User: The surface this nanobody covers combines helices and a loop on its target, a bacterial HTH marR-type domain-containing protein.

Target: MHEKLPHSNREMFSLLSDLSRAVRCCQQEAVFCEDLTFSQFFILDLVAEKGQLRLSELHKILSVDKSTTTRLVSPLVKQGLVRRLKSNQDSRAITLALTKEGESVRKRVWACISRFVDVIQTGIPEKKRAEVYKGVKIFLHAMWNACAAGPCRV

Starting binder: QVQLQESGGGLVQAGESLRLSCAASGGTLSINYMGWFRQAPGKEREFVASILGYTGSTYAMDFVKGRFTISRDNSKNTLYLQMNSLKPEDTAVYYCAAFSMTQSGSGQQVKFYWGQGTQVTVSS

A model of the two together, with the target as the first chain:
């Protein structure tokens, strides 16, 4: 195989490392509104979209273990943003639903996220916005495909 | 344990269509990543198309551009590959891959699962 790739392995590693740090920064900045993390807002948004969401489905959507899912959800319940609906027939059938306060908080946090995302987009030259979005999408697929095929996961 | 089962392969003539399916059993797949790969005789396995996240973002390689469409039905836990305008060069075993997490007594395991493959043969 010829080495015809446009970027060195060190350049690509640096890009991935910088991307990881930037995403973490965005998560911290985006959810500073109302003291929710990005993952916690994502949970509120998912529950709102589906109306009700089984806890078993949530952990799979997030691609995290059950203990991490519980750690993310429990503060939302304690704050009165999410309520648990429990089945007497099967304790594994715990379902999440938003409270009225949860929906109100979701809307306020979305307004904060929207302003933040607007700043990101306006920071990209207008003529390149569509191209950049498409390029990032392709890059994300390439990263996941490499993980699926590569030895580091097998 | 999660098992993936491809179906829908077969023998077709050039220009015809096939729809491949990949169904999970023994568990529910994460929607973070599902993909199709293929391996022709004597060649290395190559990526074909993938679908990411709860938004369903899709991407397909240029060699199937406009001919293959990946999709999924979350209610049926099934991944699809619609293959149109098939060419003899598309002859291969097609594999689905999915990202999954499993709980064990000592912790969580993160693993990509692969199906057994389904043969697609396109005659001229």
């Amino acid at each position: 195989m010829h080495e015809k790739l446009p970027h060195s392995n060190r350049e690509m590693f640096s890009l991935l490392s910088d991307l990881s740090r930037a995403v973490r920064c965005c998560q911290q900045e985006a959810v500073f509104c109302e003291d929710l993390t990005f993952s916690q807002f994502f949970i509120l948004d998912l529950v709102a979209e589906k109306g009700q969401l089984r806890l078993s489905e949530l952990h799979k959507i997030l691609s995290v273990d059950k203990s991490t899912t519980t750690r993310l959800v429990s503060p939302l319940v304690k704050q009165g943003l999410v309520r648990r609906l429990k089945s007497n027939q099967d304790s594994r059938a715990i379902t999440l639903a938003l409270t009225k306060e949860g929906e109100s908080v979701r809307k306020r946090v979305w307004a904060c996220i929207s302003r933040f995302v607007d700043v990101i987009q306006t920071g990209i030259p207008e003529k390149k916005r569509a191209e950049v979005y498409k390029g990032v999408k392709i890059f994300l697929h390439a990263m996941w495909n490499a993980c699926a095929a590569g030895p580091c996961r097998v | 344990q999660v098992q993936l089962q491809e179906s829908g392969g077969g023998l077709v003539q050039a220009g015809e269509s096939l729809r491949l399916s990949c169904a999970a059993s023994g568990g529910t797949l994460s929607i973070n990543y599902m993909g199709w790969f293929r391996q022709a005789p004597g060649k290395e396995r190559e990526f074909v198309a993938s679908i990411l996240g709860y938004t369903g973002s899709t991407y397909a390689m240029d060699f199937v551009k406009g001919r293959f469409t990946i999709s999924r039905d979350n209610s049926k836990n099934t991944l699809y590959l619609q293959m149109n305008s098939l060419k003899p060069e598309d002859t291969a075993v097609y594999y689905c891959a999915a990202f999954s997490m499993t709980q064990s007594g000592s912790g969580q395991q993160v693993k990509f699962y692969w199906g057994q493959g389904t043969q697609v043969t396109v005659s001229s």

How do they meet?

Reply: Binder Tyr33, Leu52 and Phe99 surround Trp144 on a target helix, while binder Ser30 and Asn32 hydrogen-bond to Ser63 in the target loop. Numbering is sequential along each chain, without an antibody scheme. All structures and outcomes here come from computation, not experiment.

User: What does the first trial, N32R/M101V/T102E/Q103V, do?

Reply: Predicted affinity decreases, so the start remains the running best. The swaps replace Asn32 and Met101, both partners of target Ser63. The variant cannot be placed reliably, leaving its new contacts unknown.

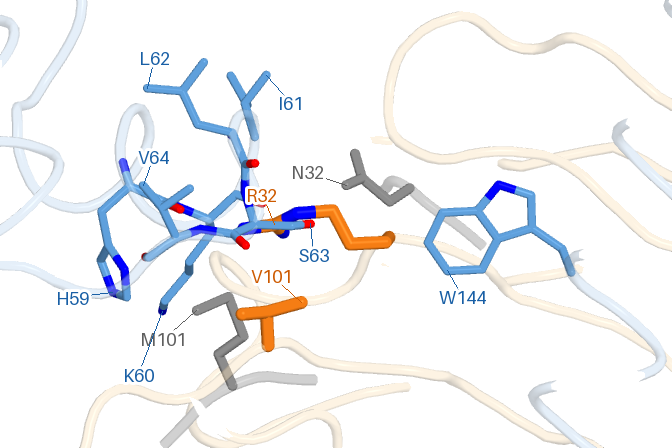
N32R/M101V is overlaid on the earlier pose near target Ser63 and Trp144, with old side chains gray, new ones orange and target residues blue. In every panel, a dashed line is a polar contact in that particular model; the discussion ignores those that don't recur across predictions.

User: And T28I/Y33R/S57L/T58M?

Reply: This is predicted to bind more weakly and is dropped. Tyr33 normally lies against target Trp144 and hydrogen-bonds to target Asn145, while binder Ser57 bonds to target His141. Disturbing these could explain it, though the new arrangement is uncertain.

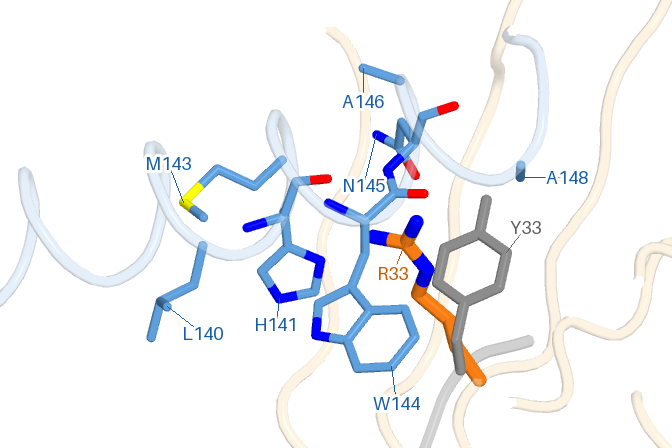
Y33R is overlaid on the earlier pose beside target Trp144, Asn145 and Ala148.

User: What about F99V/Q108R?

Reply: Predicted affinity increases, making this the running best. Val99 keeps phenylalanine's contact with target Trp144 and adds target Ala148, while Arg108 has no steady partner. Binder Phe112 leaves that tryptophan, but backbone hydrogen bonds form to target Lys137 and Ser63. The smaller valine may let the binder settle closer, although neither swap is tested alone.

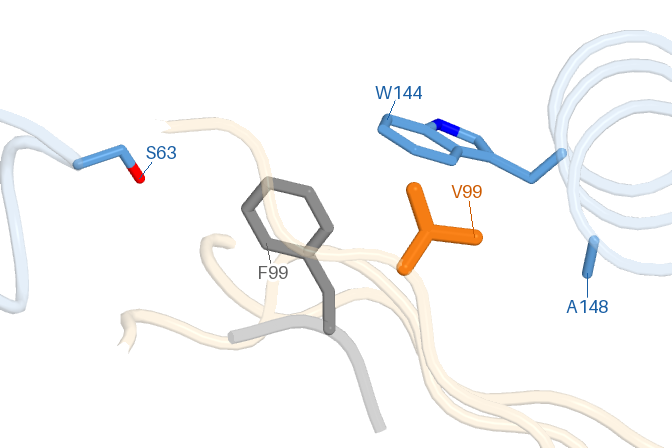
F99V is shown with target Ser63, Trp144 and Ala148.

User: How does S30G/S57E/M101L/S104V fare?

Reply: It is predicted to bind more weakly, so nothing is kept. The replaced serines lose their hydroxyls, including those bonding to target Lys60, Ser63 and His141. That is a plausible cost, but no dependable pose confirms it.

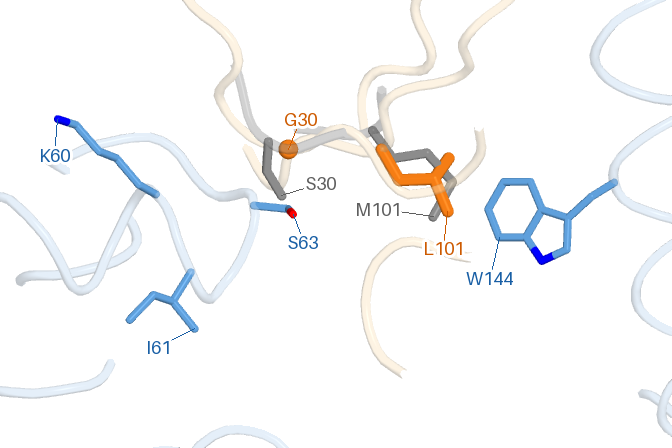
S30G/M101L appears beside target Lys60, Ser63 and Trp144.

User: And L29E/Q103F/G105D?

Reply: This variant is predicted to bind more tightly and becomes the running best. Phe103 retains glutamine's backbone bonds to target Ser63 and Asp65, but not its contact with target Val64. Binder Glu29 has no regular partner, and Asp105 only grazes the target. Contacts with target Lys60 and Ala148 are lost elsewhere, so the gain is unexplained.

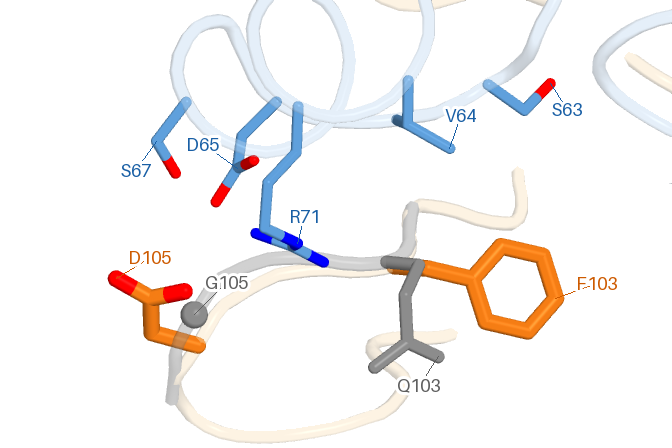
Q103F/G105D is shown near target Ser63, Val64, Asp65 and Arg71.

User: What happens with Y54F/T55S?

Reply: Predicted affinity is about unchanged, and the running best stays. Either ring at binder position 54 rests on target Phe42, suggesting the hydroxyl is dispensable. Binder position 55 makes no steady contact either way.

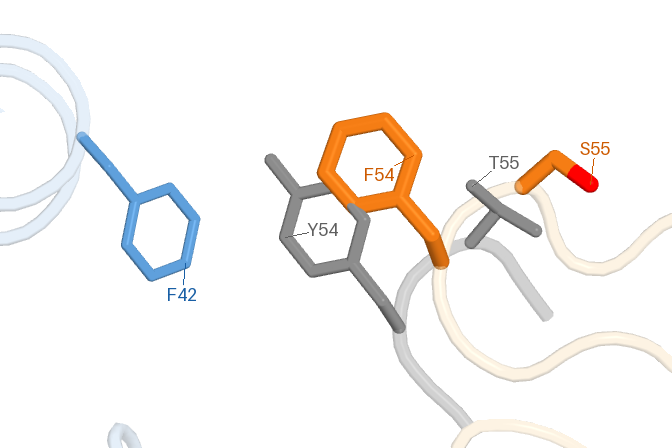
Y54F/T55S appears with target Phe42.

User: What about S30A/Y33W?

Reply: Predicted affinity decreases, and the pair is discarded. Ala30 still touches target Lys60 but loses serine's bond to its backbone. Binder Trp33 still meets target Trp144 and Ala148, yet both it and binder Ser50 lose their bonds to target Asn145. Packing alone seems a poor substitute for these polar links.

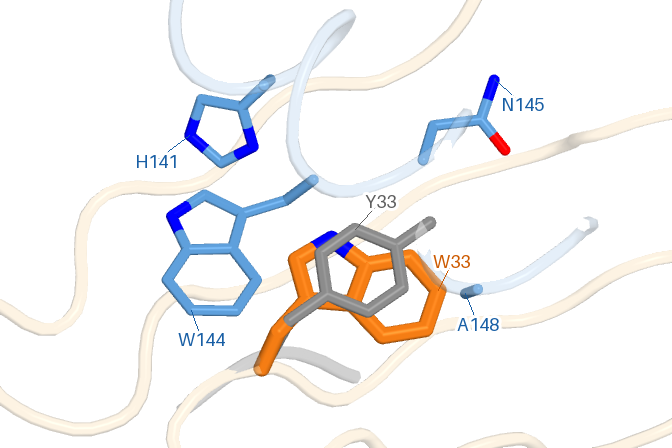
Y33W is shown among target His141, Trp144, Asn145 and Ala148.

User: And the trial with I51S/S57Y/V99M?

Reply: It is predicted to bind far more weakly and is set aside. Larger side chains replace Ser57, which bonds to target His141, and Val99, which fits against target Trp144 and Ala148. Crowding is possible, but the new contacts are unresolved.

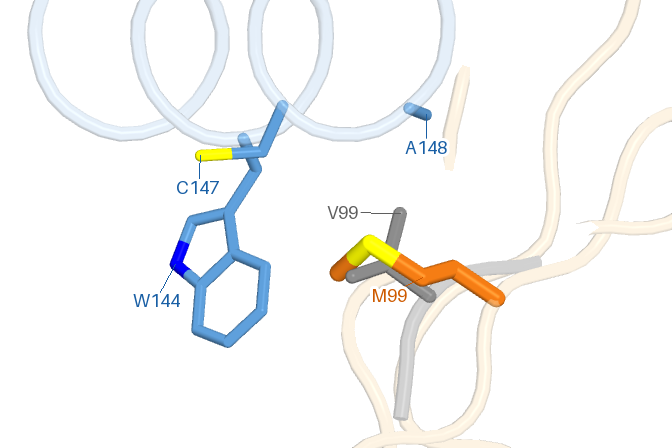
V99M appears beside target Trp144, Cys147 and Ala148.

User: What does S50G/L52F/T102V/F112S do?

Reply: Predicted affinity decreases sharply, leaving the running best in place. Glycine lacks the hydroxyl that Ser50 offers target His141 and Asn145, and phenylalanine may not fit Leu52's niche among target Leu140, His141 and Trp144. With four swaps and no trustworthy pose, the cause stays open.

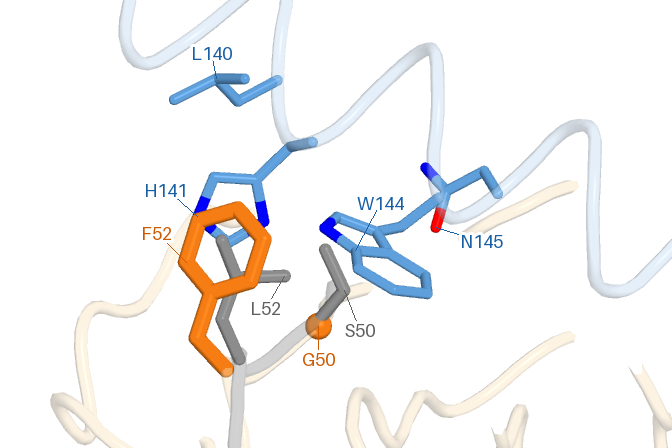
S50G/L52F is shown with target Leu140, His141, Trp144 and Asn145.

User: How about Y54F/M101I?

Reply: It is predicted to bind about equally well and is not adopted. Phe54 again keeps contact with target Phe42. Binder Ile101 touches target Trp144 as methionine does, losing a backbone bond to target Ser63 at no evident net cost.

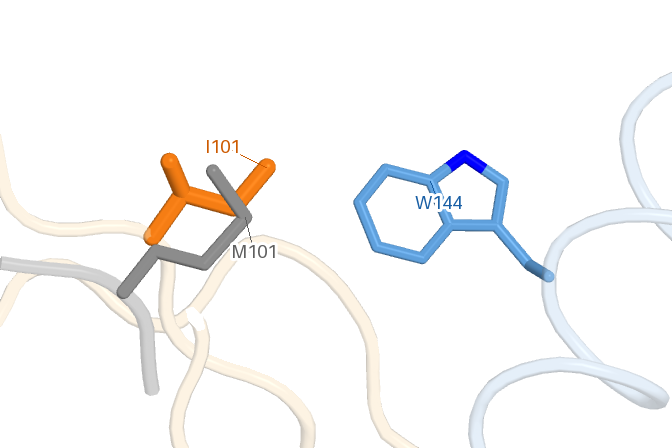
M101I appears next to target Trp144.

User: And G53S/M101I/T102E/F112P?

Reply: Predicted affinity increases, and all four swaps carry forward. Pro112 sits on target Ala148, whereas phenylalanine meets target Cys147 and Arg153. Binder Ile101 shifts from target Trp144 to lie against Ser63, while binder Ser53 and Glu102 lack steady partners. Binder Val99 now reaches target Cys147, and binder Glu29 reaches target Lys60. The rearranged packing may outweigh the hydrogen bonds lost to target Lys60, Ser63 and Asn145.

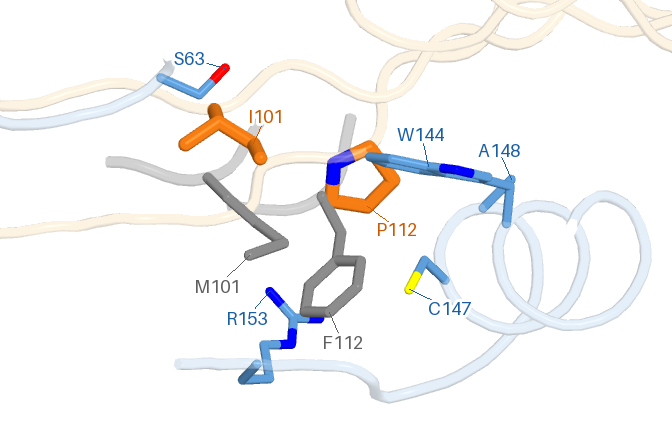
M101I/F112P is shown with target Ser63, Trp144, Ala148 and Arg153.

User: What comes of L52H/V110T?

Reply: The pair is predicted to bind much more weakly and is dropped. Val110 hardly meets the target, whereas Leu52 nestles against target Leu140, His141 and Trp144. Polar histidine probably suits that largely hydrophobic spot poorly, though the variant's position is uncertain.

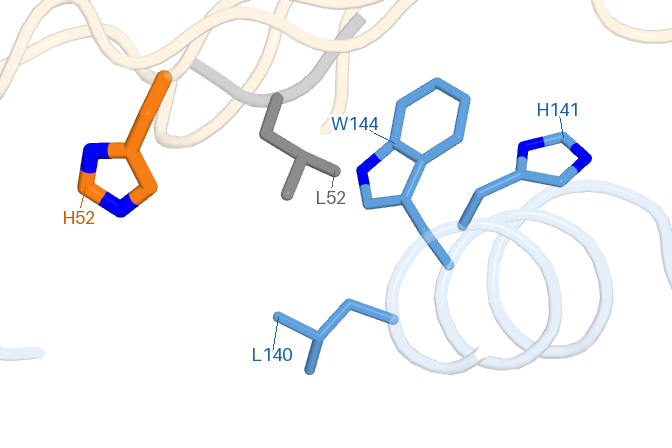
L52H appears among target Leu140, His141 and Trp144.

User: And N32K/T55S?

Reply: Predicted affinity increases, giving a new running best. Lys32 stays against target Trp144 and trades asparagine's bond to target Ser63 for one to the backbone of target Ile61. Bonds to target Lys60 and Ser63 return elsewhere. Binder Ser55 has no lasting contact, so lysine's long reach is the likelier contributor.

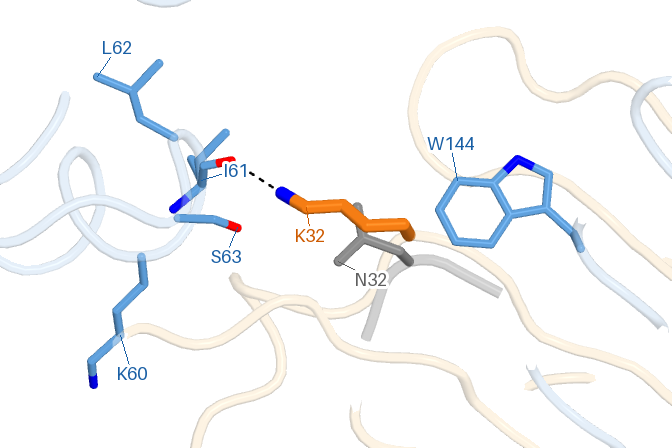
N32K is shown near target Ile61, Ser63 and Trp144.

User: What about K32I/T58Y/A97F/F103L?

Reply: Predicted affinity decreases greatly, so these are not kept. Ile32 still touches target Trp144 but loses the bond to target Ile61. Binder Leu103 preserves contact with target Val64 and Asp65, and binder Tyr58 gains a backbone bond to target Lys137. Binder Phe97 presses on target Ala148 while binder Tyr33 and Phe37 leave it, suggesting that the added bulk displaces useful contacts.

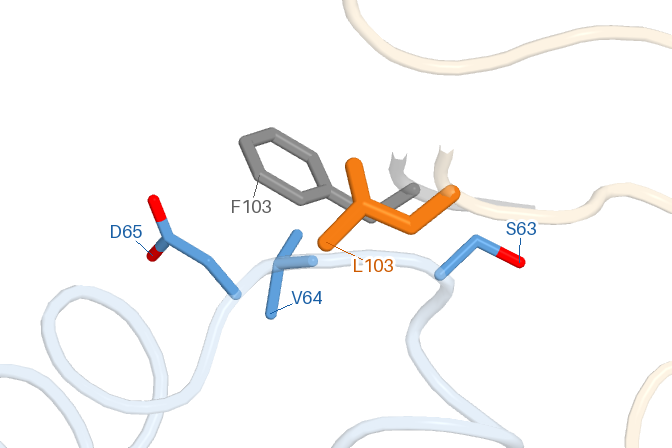
F103L appears beside target Ser63, Val64 and Asp65.

User: How does G107R/R108Q fare?

Reply: It is predicted to bind more tightly and becomes the running best. The restored Gln108 keeps arginine's bond to the backbone of target Ser63 and also rests against that residue, as binder Phe103 now does. Binder Arg107, like the glycine before it, has no steady partner, so a snugger fit around the target loop may be responsible.

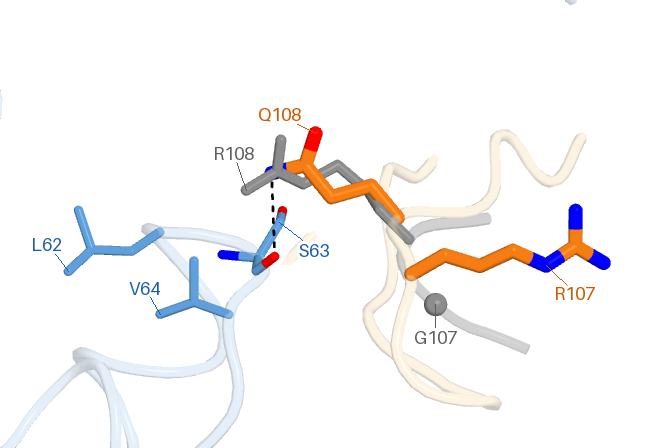
G107R/R108Q is shown with target Leu62, Ser63 and Val64.

User: Which design is best overall?

Reply: That one, which is predicted to bind far more tightly than the start and has a confidently modelled interface. It carries L29E/N32K/G53S/T55S/F99V/M101I/T102E/Q103F/G105D/G107R/F112P.

Final binder: QVQLQESGGGLVQAGESLRLSCAASGGTESIKYMGWFRQAPGKEREFVASILSYSGSTYAMDFVKGRFTISRDNSKNTLYLQMNSLKPEDTAVYYCAAVSIEFSDSRQQVKPYWGQGTQVTVSS

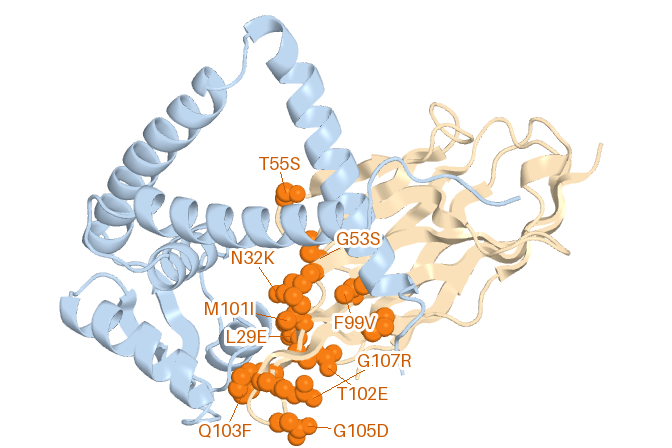
The final complex shows the target in pale blue and the binder in pale orange, with side chains that differ from the start as orange spheres.

User: What does this target want from a binder?

Reply: The predictions favor a close fit around target Trp144 and Ala148, using binder Tyr33, aliphatic Leu52, and compact Val99 and Pro112. Small hydroxyl side chains at binder positions 50 and 57 suit target His141. Along target Lys60 to Asp65, they favor hydrogen-bond donors that reach the backbone, namely binder Ser30, Lys32 and Gln108, supported by hydrophobic Ile101 and Phe103.

Because the swaps come in groups, individual preferences are inferences. Still, the predictions favor avoiding extra bulk at binder positions 57, 97 and 99, rings at 52, and the loss of hydrogen-bonding groups at 30, 32 and 33.